# Editing a nanobody against a putative pre-16S rRNA nuclease

The starting design is a 117-residue nanobody that sits against a largely helical surface of a bacterial putative pre-16S rRNA nuclease. All structures and binding outcomes here are computed, not measured.

Target sequence: MKPRILCIDPGTKRTGFALSDELGITAQGLATFEDGAGEKLIEHIARLVEEYGVSTIVIGKPMSMSGGDIEGTERSRLLADKLRARCGVEAVLRDERMSSLEVERVMKQEGRIKRAGDIDKLAAVLMLQSYLEEIGG

Starting nanobody: QVQLVESGGGLVQAGDSLRLSCAASGRTSSTFLMGWFRQAPGKERERVASIYVNVDYIDYADSVKGRFTISRDNAKRTLYLQMNTLKPEDTAVYYCAALVSVRRRYWGQGTQVTVSS

Folding the sequences together gives this model.
């Protein structure tokens, strides 16, 4: 079985999650963390890492459409550093601009998800699925 | 390539129930969303129900909410539509659809549902 990959779509209030299957082929959404950020989030992620045997965390990195840093970019970098230190996992930052566009396109065409936590979960799923396809699944 | 084959349509009376099935085959591992659409004669195809597969989120059109239930059996790679309390206005050809890799949509050939009063 392949090591599991956990994808994180961090926000200030909510964090979306997706987890790779045991074959490393498909992404499945996990429950959204709705208690903000900070140490509670780090502790929650550490529990997921231990529970699922996660070796790699993929973290969404918000960027302007021109490719420059924005306020959330630094938060993602700091989260990666904290998770490397806390959990001993590999952490990879991934530009989320294309996943964000895909979320909006899909919801316009296929039916709008109304609960914000489920939208966050969808974003994490799309980002992880893209990552898995890139590394050969 | 994904192939979708619907079954379970037929002629029923108002108030009856039907269950539609959609068997999926081919390269289905990247299926992101599955859904049911319907098209009555002379009308545009409309969405009936959708399931976002990897997030377990289900959406229904207002006209069927509370009467229809979408579900799937991953082991059989089959999507279902349980249609209860059928009305004559539910008469249509029902199509199964799958959205693969968020960009490619596949359709089945459709199954006729006719509800007489």
């Amino acid at each position: 079985m392949k090591p599991r990959i956990l994808c994180i779509d961090p926000g200030t209030k909510r964090t979306g999650f997706a987890l790779s299957d045991e074959l490393g082929i498909t992404a499945q959404g996990l429950a959204t963390f709705e208690d903000g950020a900070g140490e509670k989030l780090i502790e929650h992620i550490a529990r997921l890492v231990e529970e699922y045997g996660v070796s790699t965390i993929v973290i969404g990195k918000p960027m302007s459409m021109s490719g420059g840093d924005i306020e959330g970019t630094e938060r993602s970098r700091l989260l990666a550093d904290k998770l490397r230190a806390r959990c001993g996992v590999e952490a990879v930052l991934r530009d989320e601009r294309m996943s964000s566009l895909e979320v909006e396109r899909v919801m316009k065409q296929e039916g709008r998800i109304k609960r914000a936590g489920d939208i966050d979960k969808l974003a994490a799923v799309l980002m992880l699925q893209s990552y898995l396809e890139e590394i050969g699944g | 390539q994904v192939q979708l084959v619907e079954s379970g349509g037929g002629l029923v009376q108002a108030g009856d129930s039907l269950r539609l099935s959609c068997a999926a085959s081919g390269r289905t591992s990247s299926t992101f969303l599955m859904g049911w659409f319907r098209q009555a004669p002379g009308k545009e195809r409309e969405r009936v129900a959708s399931i976002y597969v990897n997030v377990d989120y289900i959406d229904y059109a207002d006209s069927v909410k509370g009467r229809f239930t979408i579900s799937r059996d991953n082991a059989k790679r089959t999507l279902y539509l349980q249609m209860n309390t059928l009305k004559p206005e539910d008469t249509a050809v029902y199509y199964c659809a799958a959205l693969v890799s968020v960009r490619r949509r596949y359709w089945g050939q459709g199954t006729q549902v006719t509800v007489s009063s």

Numbering runs sequentially along each chain, without an antibody scheme. The binder's Phe32 in CDR1, with Tyr52 and Val55 in CDR2, covers a hydrophobic target patch around Leu122. Binder Asn54 hydrogen-bonds to a target strand at Ala27 and Gly29, while binder Leu33, Arg47, Ser50, Leu99 and Arg105 gather around target Glu110.

## 1. L33F/V55I

What does L33F/V55I do by enlarging side chains in CDR1 and CDR2?

Prediction: The variant binds better in the model and becomes the parent sequence.

Binder Phe33 lies against target Glu110, as leucine does. Binder Ile55 keeps target Lys121 and Leu122 and exchanges Val125 for Asp118. Fuller packing may outweigh the hydrogen bonds lost by binder Ser50 and Val102, but neither edit can be credited alone.

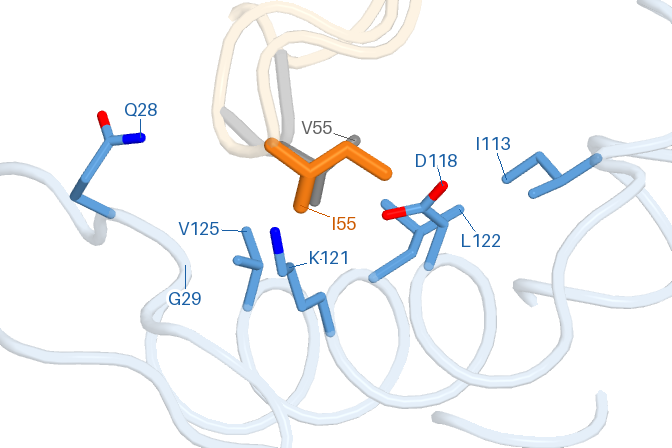
V55I near target Asp118, Lys121 and Leu122, with the old side chain gray, the new one orange and target residues blue. Only one of the repeated predictions is pictured each time, with dashes for its possible hydrogen bonds; some don't hold up in repeat predictions, and the text doesn't count them.

## 2. S29L/Y57Q

How does S29L/Y57Q fare, with leucine in CDR1 and glutamine in CDR2?

Prediction: Computed affinity falls sharply, and the parent sequence stays.

Binder Leu29 only grazes target Thr26. Binder Gln57 retains target Ile113, loses tyrosine's contact with Asp118, and hydrogen-bonds to the backbone of Arg112 instead of Lys114. Either edit could be responsible.

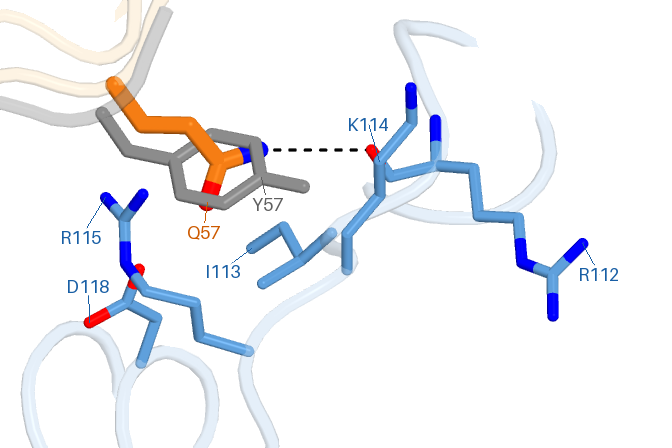
Y57Q beside target Arg112, Ile113, Lys114 and Asp118.

## 3. F32V/Y52I

What happens when F32V/Y52I replaces aromatic rings with branched side chains?

Prediction: The pair is expected to be highly damaging and is dropped.

Binder Val32 keeps target Leu126 but no longer reaches Val106. Binder Ile52 keeps only target Ile113, giving up Val106, Leu122 and a hydrogen bond to Gly111. The smaller residues probably leave the hydrophobic patch poorly covered.

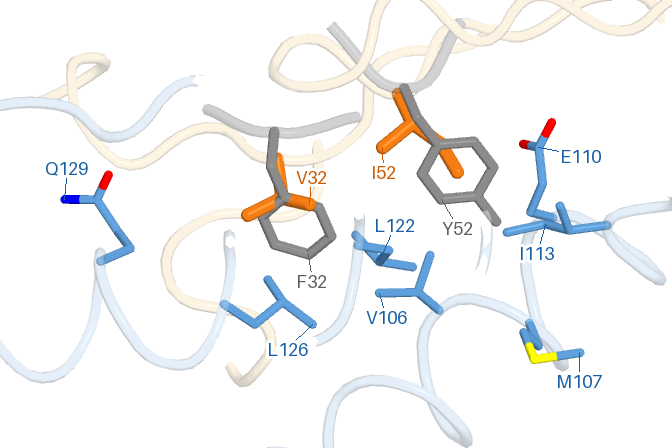
F32V/Y52I with target Val106, Ile113, Leu122 and Leu126.

## 4. Y52F/V53P/Y57S

How does the design respond to Y52F/V53P/Y57S, all in CDR2?

Prediction: The variant is superior by the score and becomes the parent sequence.

Without its hydroxyl, binder residue 52 loses the bond to target Gly111 and rests against Met107 and Leu122. Binder Pro53, like valine, only brushes target Gln28, and binder Ser57 gives up tyrosine's firm contacts. Nearby, the backbone of binder Ile58 gains a hydrogen bond to target Lys114, and binder Asp59 meets target Arg112. Together, the edits may let CDR2 settle closer to this target loop.

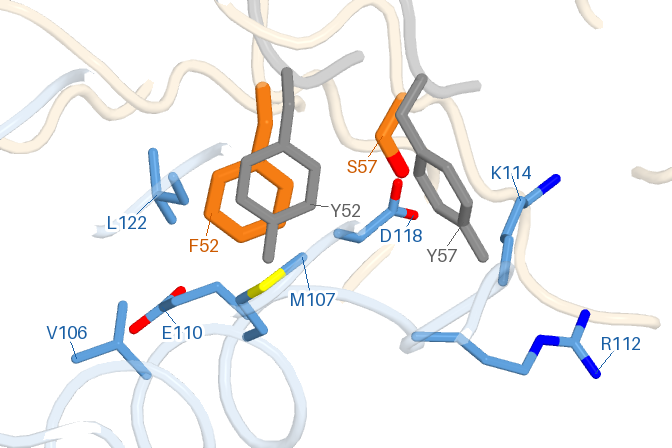
Y52F/Y57S with target Met107, Arg112, Lys114 and Leu122.

## 5. S101Y

What follows from S101Y, which puts a ring in CDR3?

Prediction: The modelled effect is strongly negative, so serine stays.

Binder Ser101 has no lasting target contact, and tyrosine merely skims target Glu133. Binder Val102 gains target Leu126 while binder Phe32 loses target Leu122. These small shifts do not readily explain so large a drop.

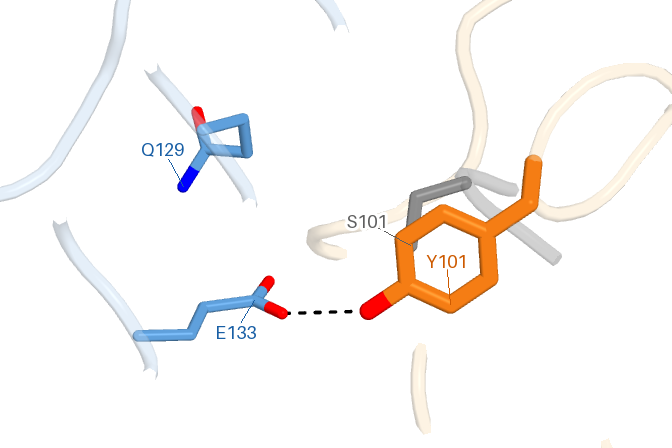
S101Y near target Gln129 and Glu133.

## 6. S29Q

What does the longer polar side chain of S29Q do in CDR1?

Prediction: The edit is expected to be tolerated, with essentially no change, and is not kept.

Binder Gln29 leans on target Ile25, which serine only grazes, while binder Asp59 loses its packing with target Lys114. An added contact need not bring a net gain.

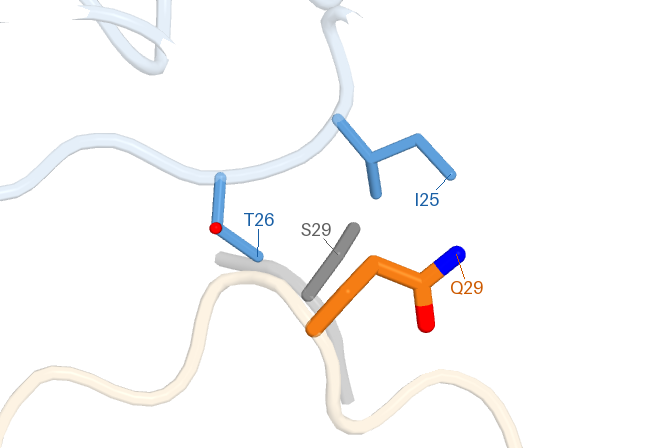
S29Q beside target Ile25 and Thr26.

## 7. S50Y

How does S50Y, a much larger residue in CDR2, affect binding?

Prediction: Modelled affinity falls steeply, and the edit is discarded.

Binder Ser50, which in this parent sequence again hydrogen-bonds to the backbone of target Glu110, gives way to a tyrosine that contacts target Gly111 and bonds to the Arg112 backbone. Binder Phe32 shifts from target Val106 and Leu122 toward Val125 and Gln129, and binder Phe52 loses target Met107. The bulk seems to displace the aromatic core.

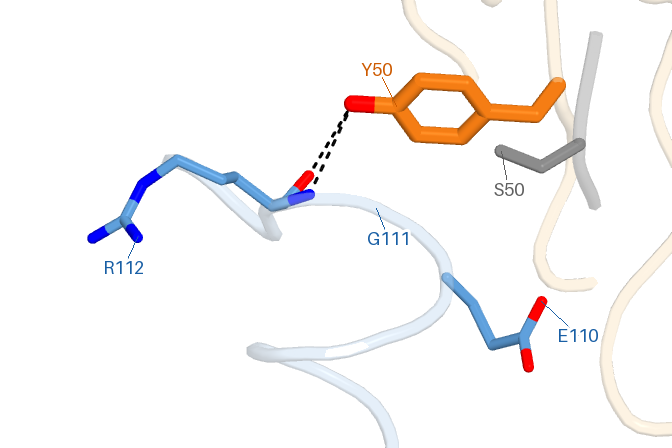
S50Y with target Glu110, Gly111 and Arg112.

## 8. F32W/S50G/F52W

What comes of F32W/S50G/F52W, which enlarges the core rings and removes the serine side chain?

Prediction: The variant is far inferior by the score and is set aside.

Binder Trp52 reaches target Val106, Glu110 and Ile113 but leaves Met107, while binder Trp32 loses target Val106 and Leu122. Binder Gly50 makes no stable contact, and the binder's Ile58 hydrogen bond and Asp59 salt bridge to target Arg112 disappear. Crowding, the missing hydroxyl or both may be the cause.

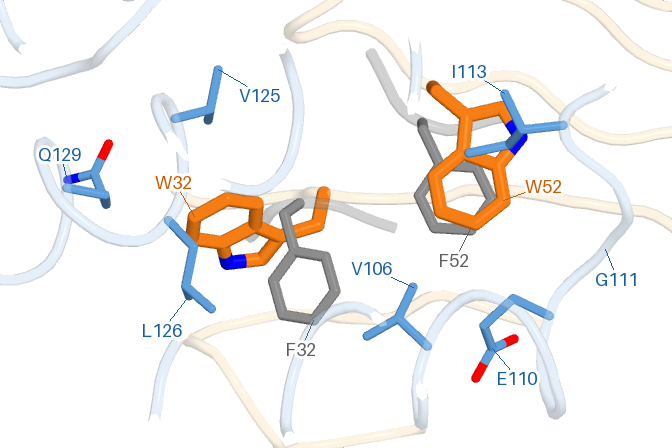
F32W/F52W with target Val106, Glu110, Ile113 and Leu126.

## 9. N54Y/I55R/I58K

What is the effect of N54Y/I55R/I58K, adding a ring and positive charges to CDR2?

Prediction: The variant is expected to bind far worse, and the parent sequence stands.

In the parent sequence, these positions engage the target's strand, its Lys114 loop and the helix bearing Lys121. The variant cannot be placed reliably, so its contacts are unknown. Repulsion from the target's basic residues is one possibility.

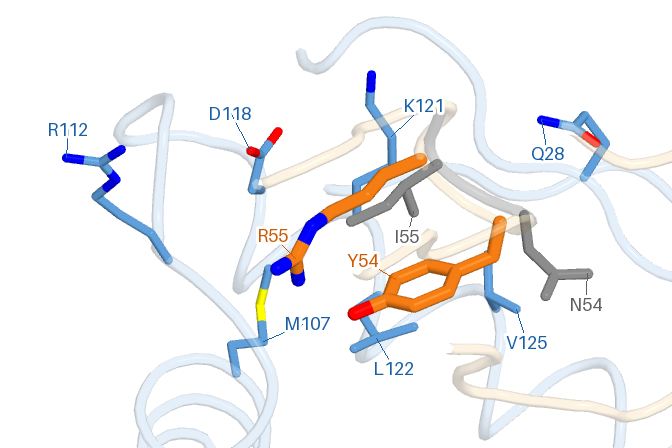
N54Y/I55R laid onto the earlier design's pose, near target Gln28, Asp118, Lys121 and Val125.

## 10. N54Q/S57T

How does N54Q/S57T fare, with each side chain a carbon larger?

Prediction: The computed effect is strongly negative, and neither edit is kept.

Binder Gln54 preserves asparagine's strand bonds and adds a hydrogen bond to target Gln129. Binder Thr57, like serine, hardly meets the target. The contacts do not account for the result.

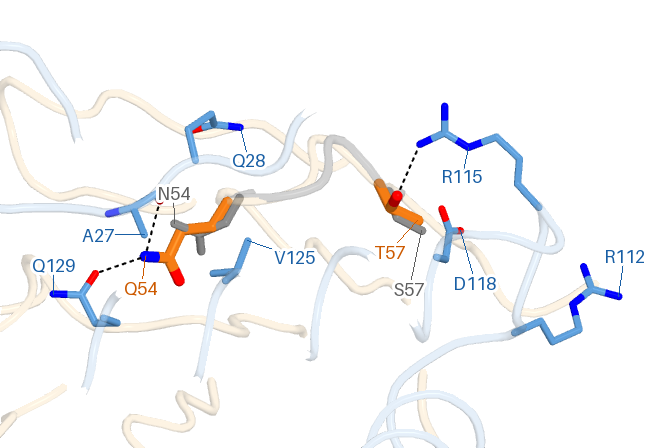
N54Q/S57T with target Ala27, Gln28, Asp118 and Gln129.

## 11. N54F

What does N54F do on its own?

Prediction: The variant binds worse in the model, so asparagine remains.

Binder Phe54 keeps the main-chain bonds to target Gln28 and Gly29 and still touches Val125. Its ring cannot hydrogen-bond to the target's Ala27 backbone, a likely cost. Glutamine retains that bond in variant 10, however, so size may matter too.

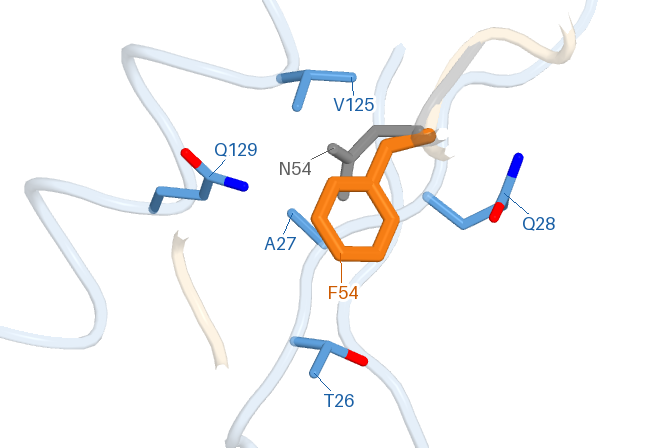
N54F near target Ala27, Gln28 and Val125.

## 12. S29F/T31I/N54Q

What happens when S29F/T31I/N54Q combines glutamine with a more hydrophobic CDR1?

Prediction: The combination is computed to be very damaging and is not carried forward.

Binder Phe29 lies against target Ile25 and Thr26, binder Ile31 has no steady partner, and binder Gln54 holds the strand. Elsewhere, binder Ser30, Phe32 and Phe52 lose target Glu133, Leu122 and Met107, respectively. N54Q is again a suspect, but is not isolated.

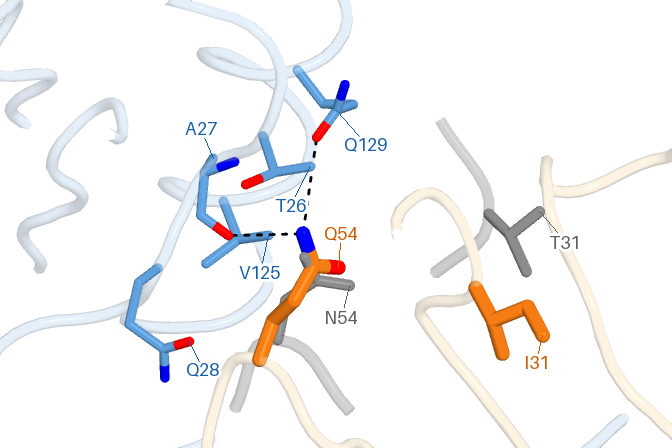
T31I/N54Q with target Thr26, Ala27 and Gln129.

## 13. S50D/N54M/I58D

How does a more acidic CDR2 behave in S50D/N54M/I58D?

Prediction: The variant is inferior by the score, leaving the parent sequence in place.

Binder Asp50 trades the bond to target Glu110 for a salt bridge with Arg112, and the backbone of binder Asp58 switches from target Lys114 to Arg112. Binder Met54 loses the bonds to target Ala27 and Gln28. The new charge pairing apparently does not repay these losses.

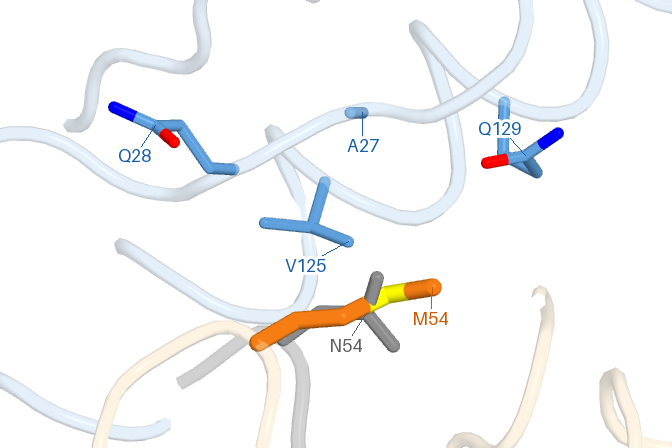
N54M with target Ala27, Gln28 and Val125.

## 14. L99H

What does L99H change by placing a polar ring in CDR3?

Prediction: Computed affinity rises, and this variant becomes the parent sequence.

Binder His99 keeps leucine's packing against target Glu110 and adds a hydrogen bond to it. The backbone of binder Ser29 also gains a bond to target Gln129. A hydrogen-bond donor plausibly suits the glutamate better than a hydrocarbon does.

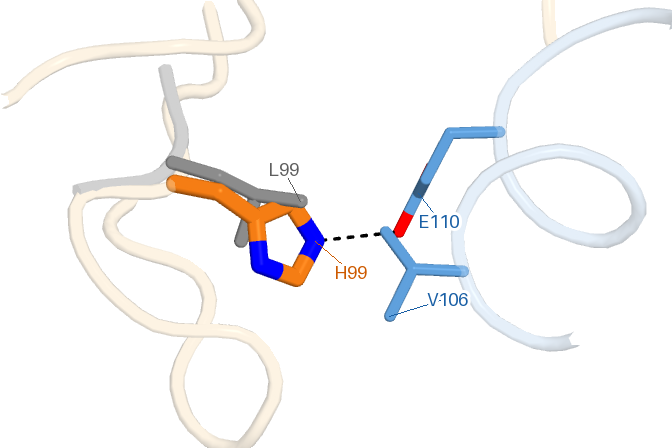
L99H beside target Val106 and Glu110.

## 15. S50V

How does S50V fare, with a small hydrophobic residue replacing serine?

Prediction: The modelled effect is negative, and serine is retained.

Binder Val50 only brushes target Glu110 and Gly111, and the hydrogen bond to the Glu110 backbone is gone. Every replacement tried here loses that bond, suggesting that a small hydroxyl-bearing residue fits best.

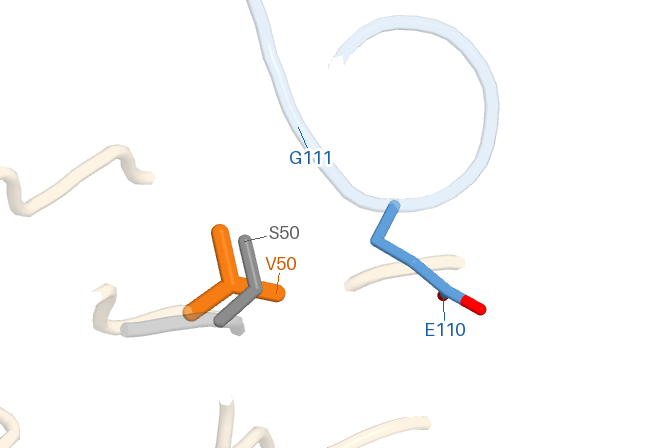
S50V next to target Glu110 and Gly111.

## The final design

The best design is variant 14, which carries L33F/Y52F/V53P/V55I/Y57S/L99H. It is predicted to bind far better than the start, with a confidently modelled interface.

Final sequence: QVQLVESGGGLVQAGDSLRLSCAASGRTSSTFFMGWFRQAPGKERERVASIFPNIDSIDYADSVKGRFTISRDNAKRTLYLQMNTLKPEDTAVYYCAAHVSVRRRYWGQGTQVTVSS

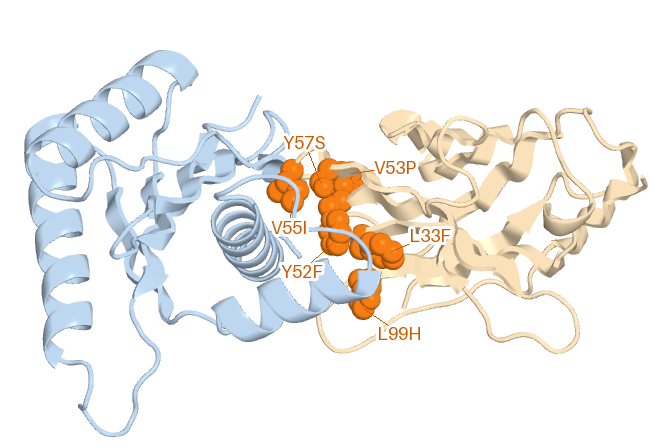
The whole final complex, with the target pale blue, the binder pale orange and side chains that differ from the start as orange spheres.

## What this target wants

The predictions favor phenylalanine at binder positions 32 and 52, covering target Val106, Met107, Leu122 and Leu126, with binder Ile55 alongside. Around target Glu110, they favor polar binder partners: Ser50 for its backbone, His99 for a hydrogen bond and Arg105 for a salt bridge, with Phe33 adding packing. Binder Asn54 suits the target strand. A small binder Ser57 accompanies a close fit along the target loop, where binder Asp59 pairs with target Arg112 and Lys114.

In the binder, the predictions argue against replacing Ser50 or Asn54 and against tyrosine at 101. On the weaker evidence of combined edits, they also disfavor shrinking the core rings, enlarging them to tryptophan, or adding positive charge at 55 and 58.